Interviewer: The target is a ferrous iron transporter FeoA-like domain-containing protein from Thermodesulfobacteriota.

Target sequence: MENTHHQHLPPAFPLAMATEGESVRIVSLRQGRKIQEKLLSMGIKVNDKIEVIHRQGKGAILIAKGSNRYAFGGGMALKIEVTREN

Starting nanobody, numbered sequentially along the chain: QVQLVQSGGGLVQAGGSLRLSCAASVRLSSLIVMGWYRQAPGKQRELVADIYTSGRLKYADSGKGRFTISRDNAKNTVYLQMNRLKPEDTAVYYCHAVLLGEISPEAWGQGTQVTVSS

Computed backbone of the complex, before any changes:
């Protein structure tokens, strides 16, 4: 088997650009401490796996993490960076 | 926060019908999704039906063909019409919604018991 396993993951991209049905992993929360603490208190953190459930309009996005669902507005979704899961 | 008030439910014979209602404290256009989950004793909570702001619908397989979700925007209310009910549909039904906003968690109604006798 000669698929080289390398550490070069796909480039991070904004959650706002993910498509419905896609599973992604959060790699960065480009937010200040107050917002990061709010997200953490809701159970959302770096390295979480999430699924994009629905997109509404230009930027609002509904995601699932396990059995919990959350909406992010377009501004927030632009600042959450993700990578695709295999 | 979104308040969700459920009504409907109760006891019905197998083969019967019930309509569940869920009124939101906000305009439905302020929600990205609204719908129902259900939980039977000893089972995990499962999706029943969702309606998205766009009008798209999603149904779980267990109720597909028998259940219909709809909305009345003027009353800020979503309905679940359940036909040809089976004892397996016995559960607590929870309305749920997610508010559009920069960071919004899911909100839940109080639950209503549906019991289908054979």

All structures and outcomes here are computed predictions, not measurements.

What does Tyr52Arg do in the binder's CDR2, where tyrosine rests against the target's Ile53 and His54?

Designer: The design ranks far lower, with no reliable binding pose. A flexible, charged chain probably replaces the ring poorly on this partly hydrophobic patch.

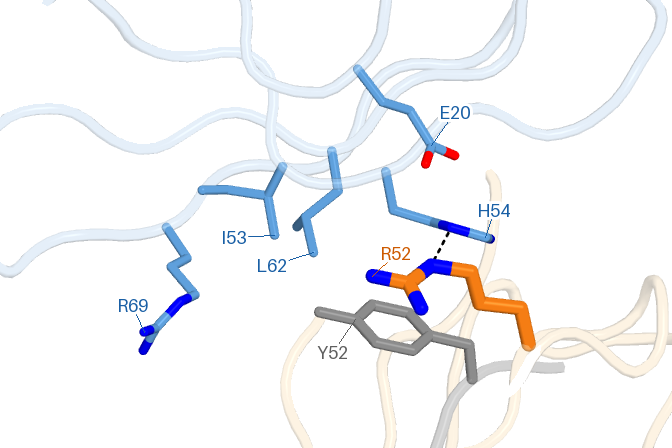
Tyr52Arg near target Ile53 and His54, with the old side chain gray, the new one orange and target residues blue. Here and below, any dashes link polar atoms that lie close in one sampled model; some don't hold up in repeat predictions, and the text doesn't count them.

Interviewer: In CDR3, Pro105 touches target Met42. How does Pro105Leu fare?

Designer: It ranks about level, so proline stays. Leucine meets target Tyr70 instead, perhaps an even trade.

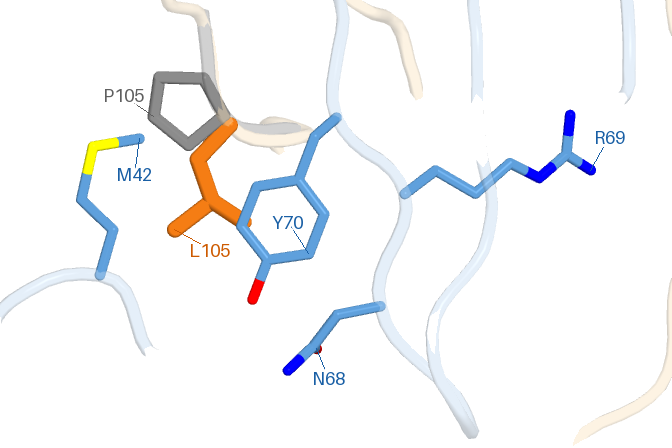
Pro105Leu with target Met42 and Tyr70.

Interviewer: What about Tyr52Phe, at the ring beside target Ile53 and His54?

Designer: It ranks higher and becomes the parent sequence. Both contacts remain, suggesting that the ring does the work and the hydroxyl is an unhelpful polar group.

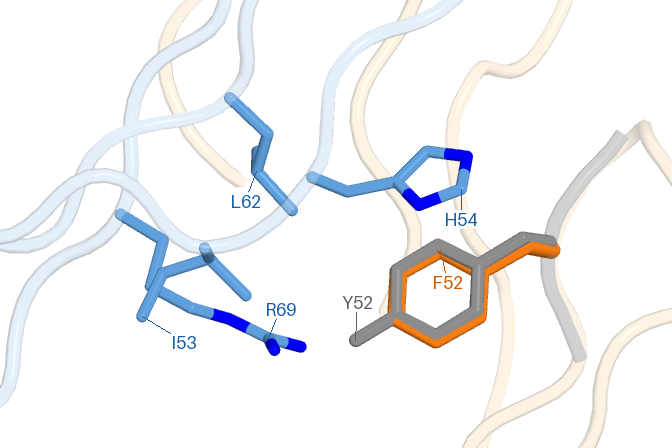
Tyr52Phe with target Ile53, His54 and Leu62.

Interviewer: CDR3's Ile103 nestles among target Lys38, Leu39, Met42, Phe72 and Met76. And Ile103Val?

Designer: That is expected to hurt. Valine keeps those neighbors and adds a backbone hydrogen bond to Lys38, but binder Glu102 loses its bond to Met76. The shorter side chain may underfill this largely hydrophobic pocket.

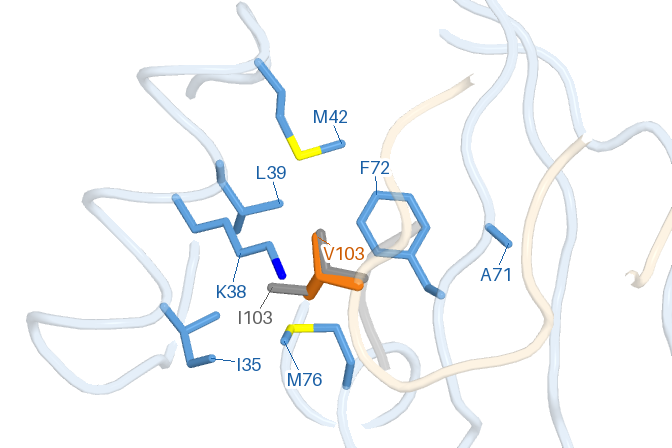
Ile103Val among target Lys38, Leu39, Met42, Phe72 and Met76.

Interviewer: Next door, Ser104 pairs backbones with target Ala71. What follows from Ser104Asn?

Designer: A much lower ranking. The pairing survives, but binder His96 loses its hydrogen bond to target Arg69, and Glu106 its salt bridge there. Extra bulk may displace the loop.

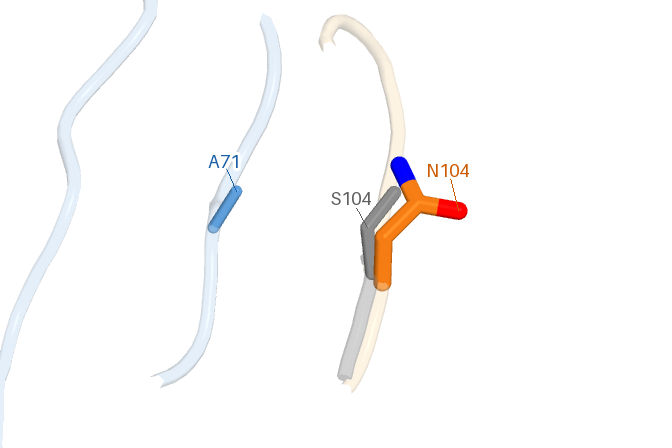
Ser104Asn beside target Ala71.

Interviewer: CDR2's Thr53 only grazes target Gln56. What about Thr53Gly?

Designer: It is expected to help and joins the parent sequence. Glycine makes a backbone hydrogen bond to Gln56, and binder Ser54 gains one to target His54. Dropping the side chain plausibly lets the loop settle closer.

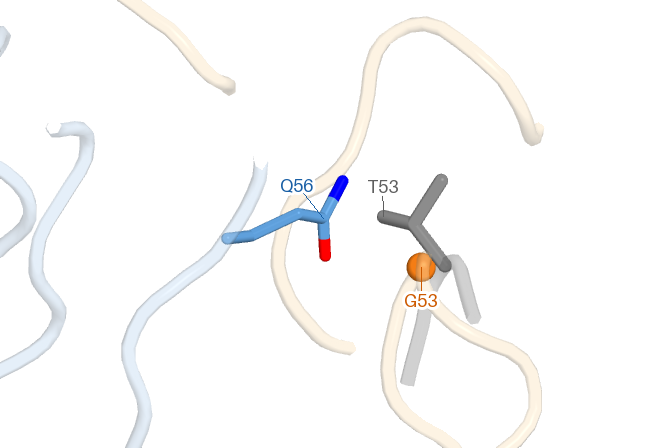
Thr53Gly beside target Gln56.

Interviewer: His96Lys/Gly101Val/Ser104Leu changes a hydrogen-bond partner of target Arg69 and backbone partners of target Gly73 and Ala71. What happens?

Designer: It ranks far lower and finds no convincing pose. Lysine might repel Arg69, and the other two might crowd the backbone pairing, but their effects cannot be separated.

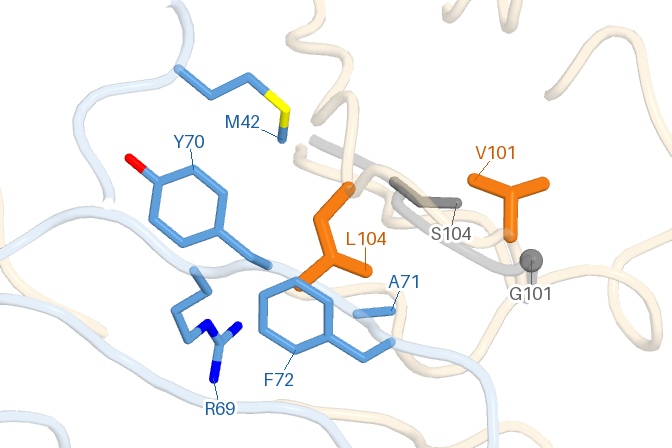
Ser104Leu and Gly101Val laid onto the earlier design's pose, near target Ala71 and Phe72.

Interviewer: Phe52 now touches target Ile53, His54 and Leu62. How about Phe52Leu?

Designer: The design ranks lower. Leucine reaches only His54, and binder Ser54 loses its bond to that residue. The patch seems to need a ring's breadth as well as hydrophobicity.

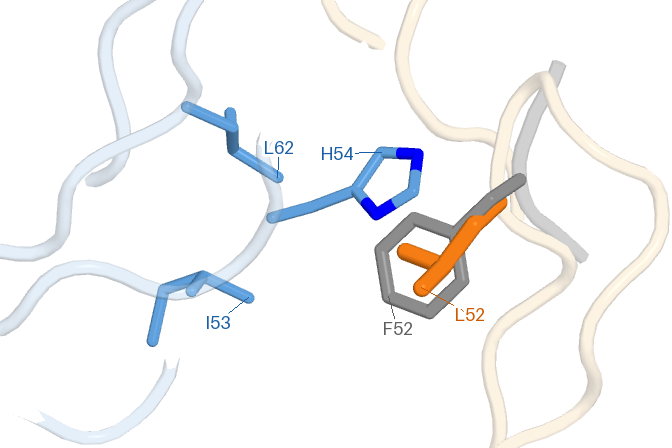
Phe52Leu with target Ile53, His54 and Leu62.

Interviewer: Consider Leu31Pro/Val98Ile/Glu106Leu. Leu31 in CDR1 brushes target Gln56, Val98 in CDR3 covers target Leu62 and Ala71, and Glu106 forms a salt bridge and hydrogen bond with target Arg69.

Designer: Together they are expected to hurt greatly. Proline gains a backbone bond to Gln56, but isoleucine shifts from Leu62 to Arg69, and leucine merely leans on Arg69. Binder Glu102 also stops pairing with target Gly73. CDR3 may be unseated, though no single edit can be blamed.

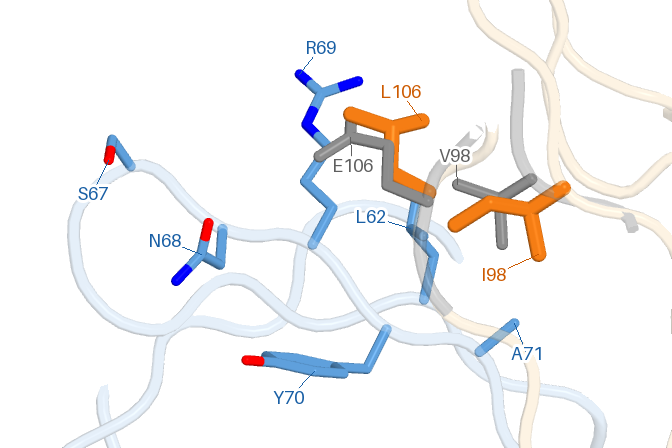
Val98Ile and Glu106Leu with target Leu62, Arg69 and Ala71.

Interviewer: And Val98Pro alone, at that contact with target Leu62 and Ala71?

Designer: It ranks far lower, without a dependable pose. Proline restricts the backbone and lacks an amide hydrogen, which could distort CDR3.

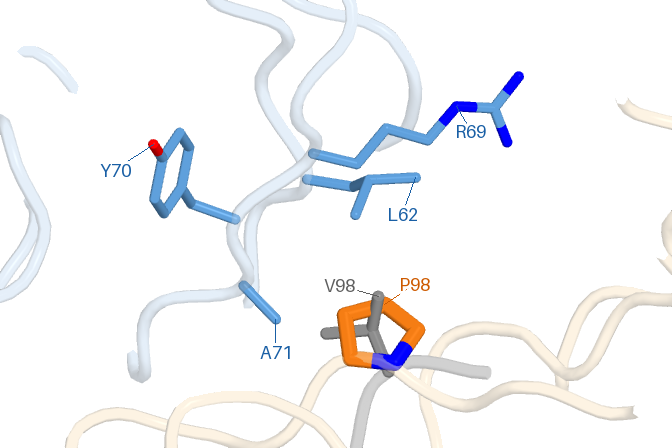
Val98Pro near target Leu62 and Ala71.

Interviewer: Glu106Gln removes the charge from a salt bridge with target Arg69. What is predicted?

Designer: It ranks higher and is carried forward. Glutamine hydrogen-bonds to Arg69's backbone and touches target Asn68, while binder His96 gains packing against Arg69. The charge may be dispensable because binder Asp50 already pairs with that arginine.

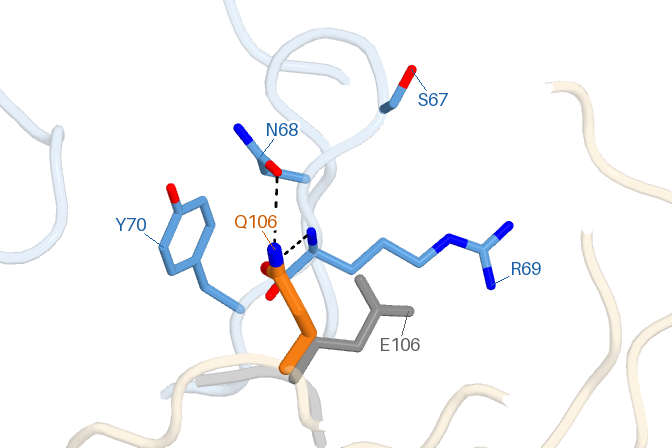
Glu106Gln with target Asn68 and Arg69.

Interviewer: Asp50Val/Arg56Val/Ser104Phe replaces CDR2's salt bridges to target Arg69 and Glu20, plus the backbone partner of target Ala71. The result?

Designer: It ranks far below the parent sequence, and no credible pose emerges. Lost charge pairs, bulk at 104, or both could be responsible.

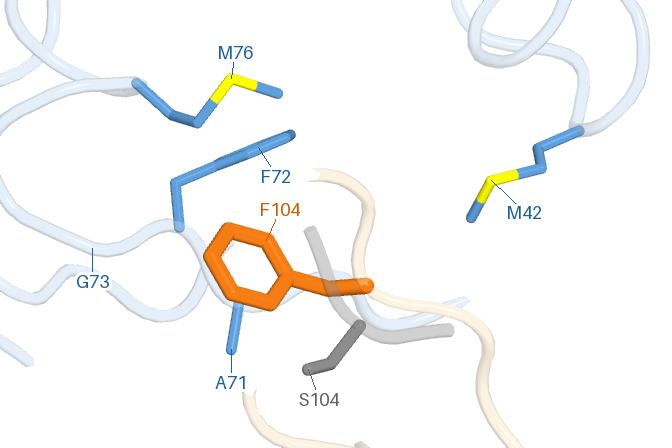
Ser104Phe near target Met42, Ala71 and Phe72.

Interviewer: What about Gly101Ala/Glu102Arg/Ser104Gly? The first two pair backbones with target Gly73, the third with Ala71, and Glu102 also bonds to target Met76.

Designer: The combination is expected to help and becomes the parent sequence. All three backbone pairings persist. Arginine lies against Met76, although near the target's like-charged Lys79. Binder Ile32 gains Ala71, and binder Val33 and Tyr37 pack against Arg69, while Ile103 loses target Phe72. Glycine may permit a closer fit, but the credit belongs to the set.

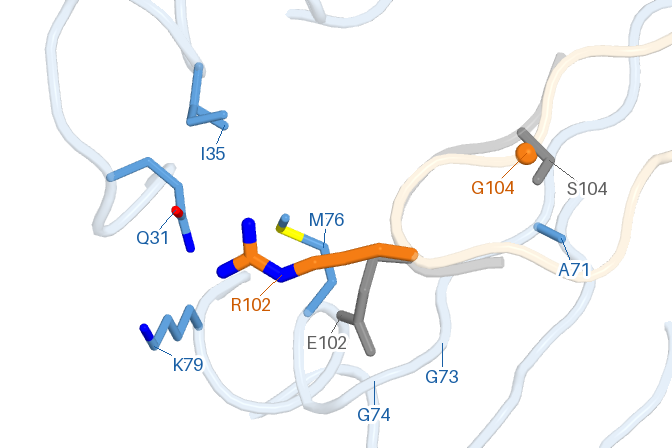
Glu102Arg and Ser104Gly with target Ala71, Gly73, Met76 and Lys79.

Interviewer: Val98 now contacts target Leu62, Arg69, Tyr70 and Ala71. How does Val98Leu compare?

Designer: It ranks much lower. Leucine keeps only Arg69 and Tyr70, and binder Ile32 and Val33 lose contacts too. The space seems tailored to compact valine.

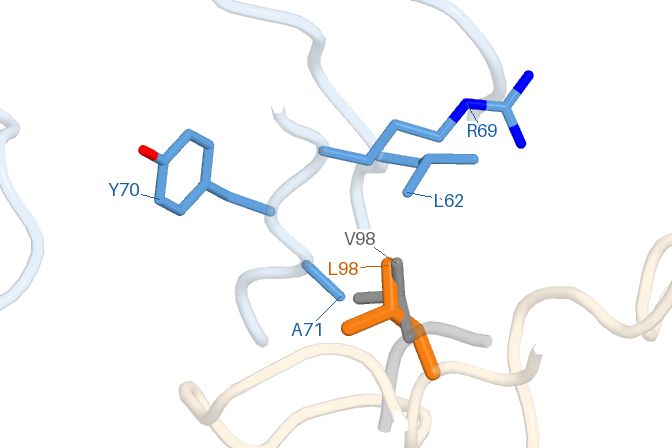
Val98Leu with target Leu62, Arg69, Tyr70 and Ala71.

Interviewer: And Gly104Asn, opposite its backbone partner, target Ala71?

Designer: This is expected to hurt substantially. The backbone bond holds, but the packing just gained by binder Ile32, Val33 and Tyr37 disappears. Every design with something larger than serine here ranks far lower, which suggests little room.

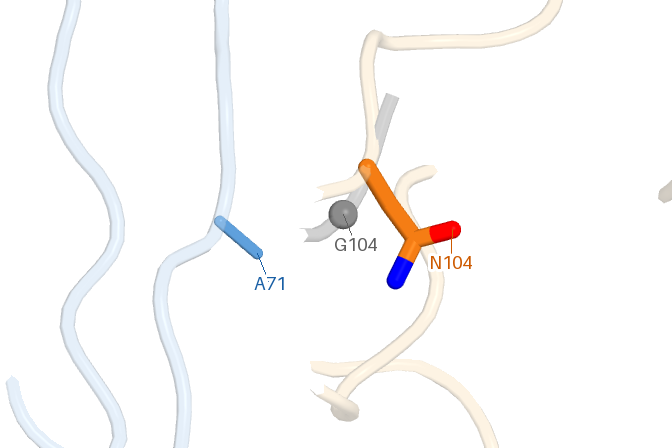
Gly104Asn beside target Ala71.

Interviewer: CDR1's Ile32 lies across target Gln56, Ala60, Ile61, Leu62 and Ala71. What does Ile32Tyr bring?

Designer: An essentially unchanged ranking, so isoleucine stays. Tyrosine adds hydrogen bonds to target His54 and Gln56, but binder Val33 loses target Arg69 and Phe52 loses target Ile53. The gains and losses may cancel.

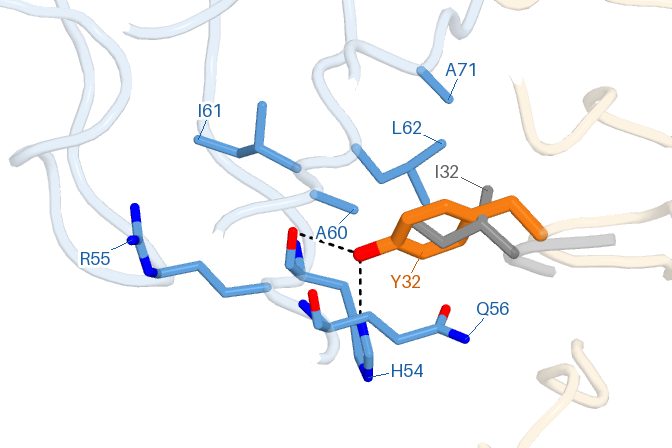
Ile32Tyr with target His54, Gln56 and Leu62.

Interviewer: How about Ile32Tyr/Arg56Ala/Ala101Trp, changing that same contact, the salt bridge to target Glu20 and a backbone pairing with target Gly73?

Designer: It ranks lower. Tyrosine behaves as before, alanine makes no lasting contact, and tryptophan only skims the target, losing the Gly73 bond. Since Ile32Tyr alone is neutral, one or both of the other edits probably cause the drop.

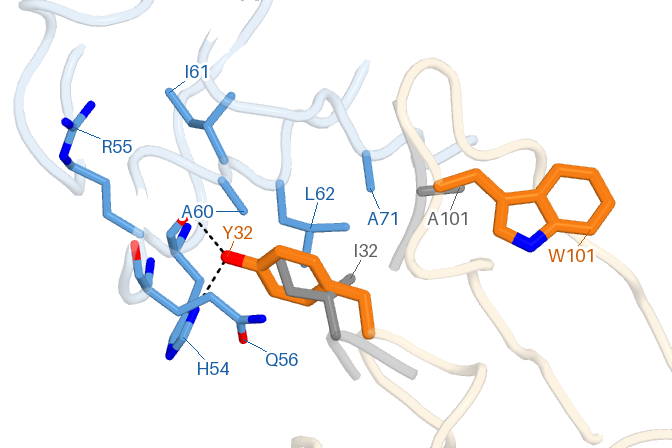
Ile32Tyr and Ala101Trp with target His54, Gln56, Leu62 and Ala71.

Interviewer: Which design comes out best overall?

Designer: The one carrying Tyr52Phe/Thr53Gly/Gly101Ala/Glu102Arg/Ser104Gly/Glu106Gln. It ranks far higher than the start, with a confidently modelled interface.

Its sequence: QVQLVQSGGGLVQAGGSLRLSCAASVRLSSLIVMGWYRQAPGKQRELVADIFGSGRLKYADSGKGRFTISRDNAKNTVYLQMNRLKPEDTAVYYCHAVLLARIGPQAWGQGTQVTVSS

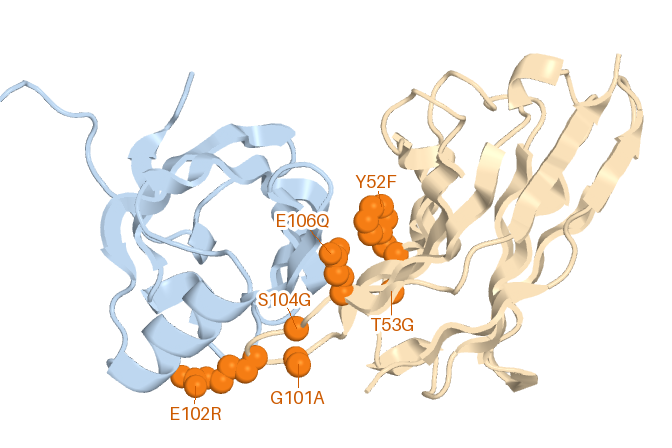
The whole final complex, with the target pale blue, the binder pale orange and side chains that differ from the start as orange spheres.

Interviewer: What does this target want from a binder?

Designer: The predictions favor a CDR3 whose backbone bonds to target Arg69, Ala71 and Gly73, with small residues at binder positions 101 and 104 and neutral, polar glutamine at 106. Binder Ile103 fills the hydrophobic pocket around target Leu39, Met42 and Met76, while Val98 and Ile32 cover target Leu62 and Ala71.

In CDR2, they favor phenylalanine at 52 against target Ile53 and His54, followed by glycine. Binder Asp50, Tyr37 and His96 surround target Arg69, and binder Arg56 pairs with target Glu20, though none of these is tested alone.

Binder positions 32 and 105 tolerate some change. The predictions disfavor bulk at 104, replacing Val98, shortening Ile103 and losing the ring at 52.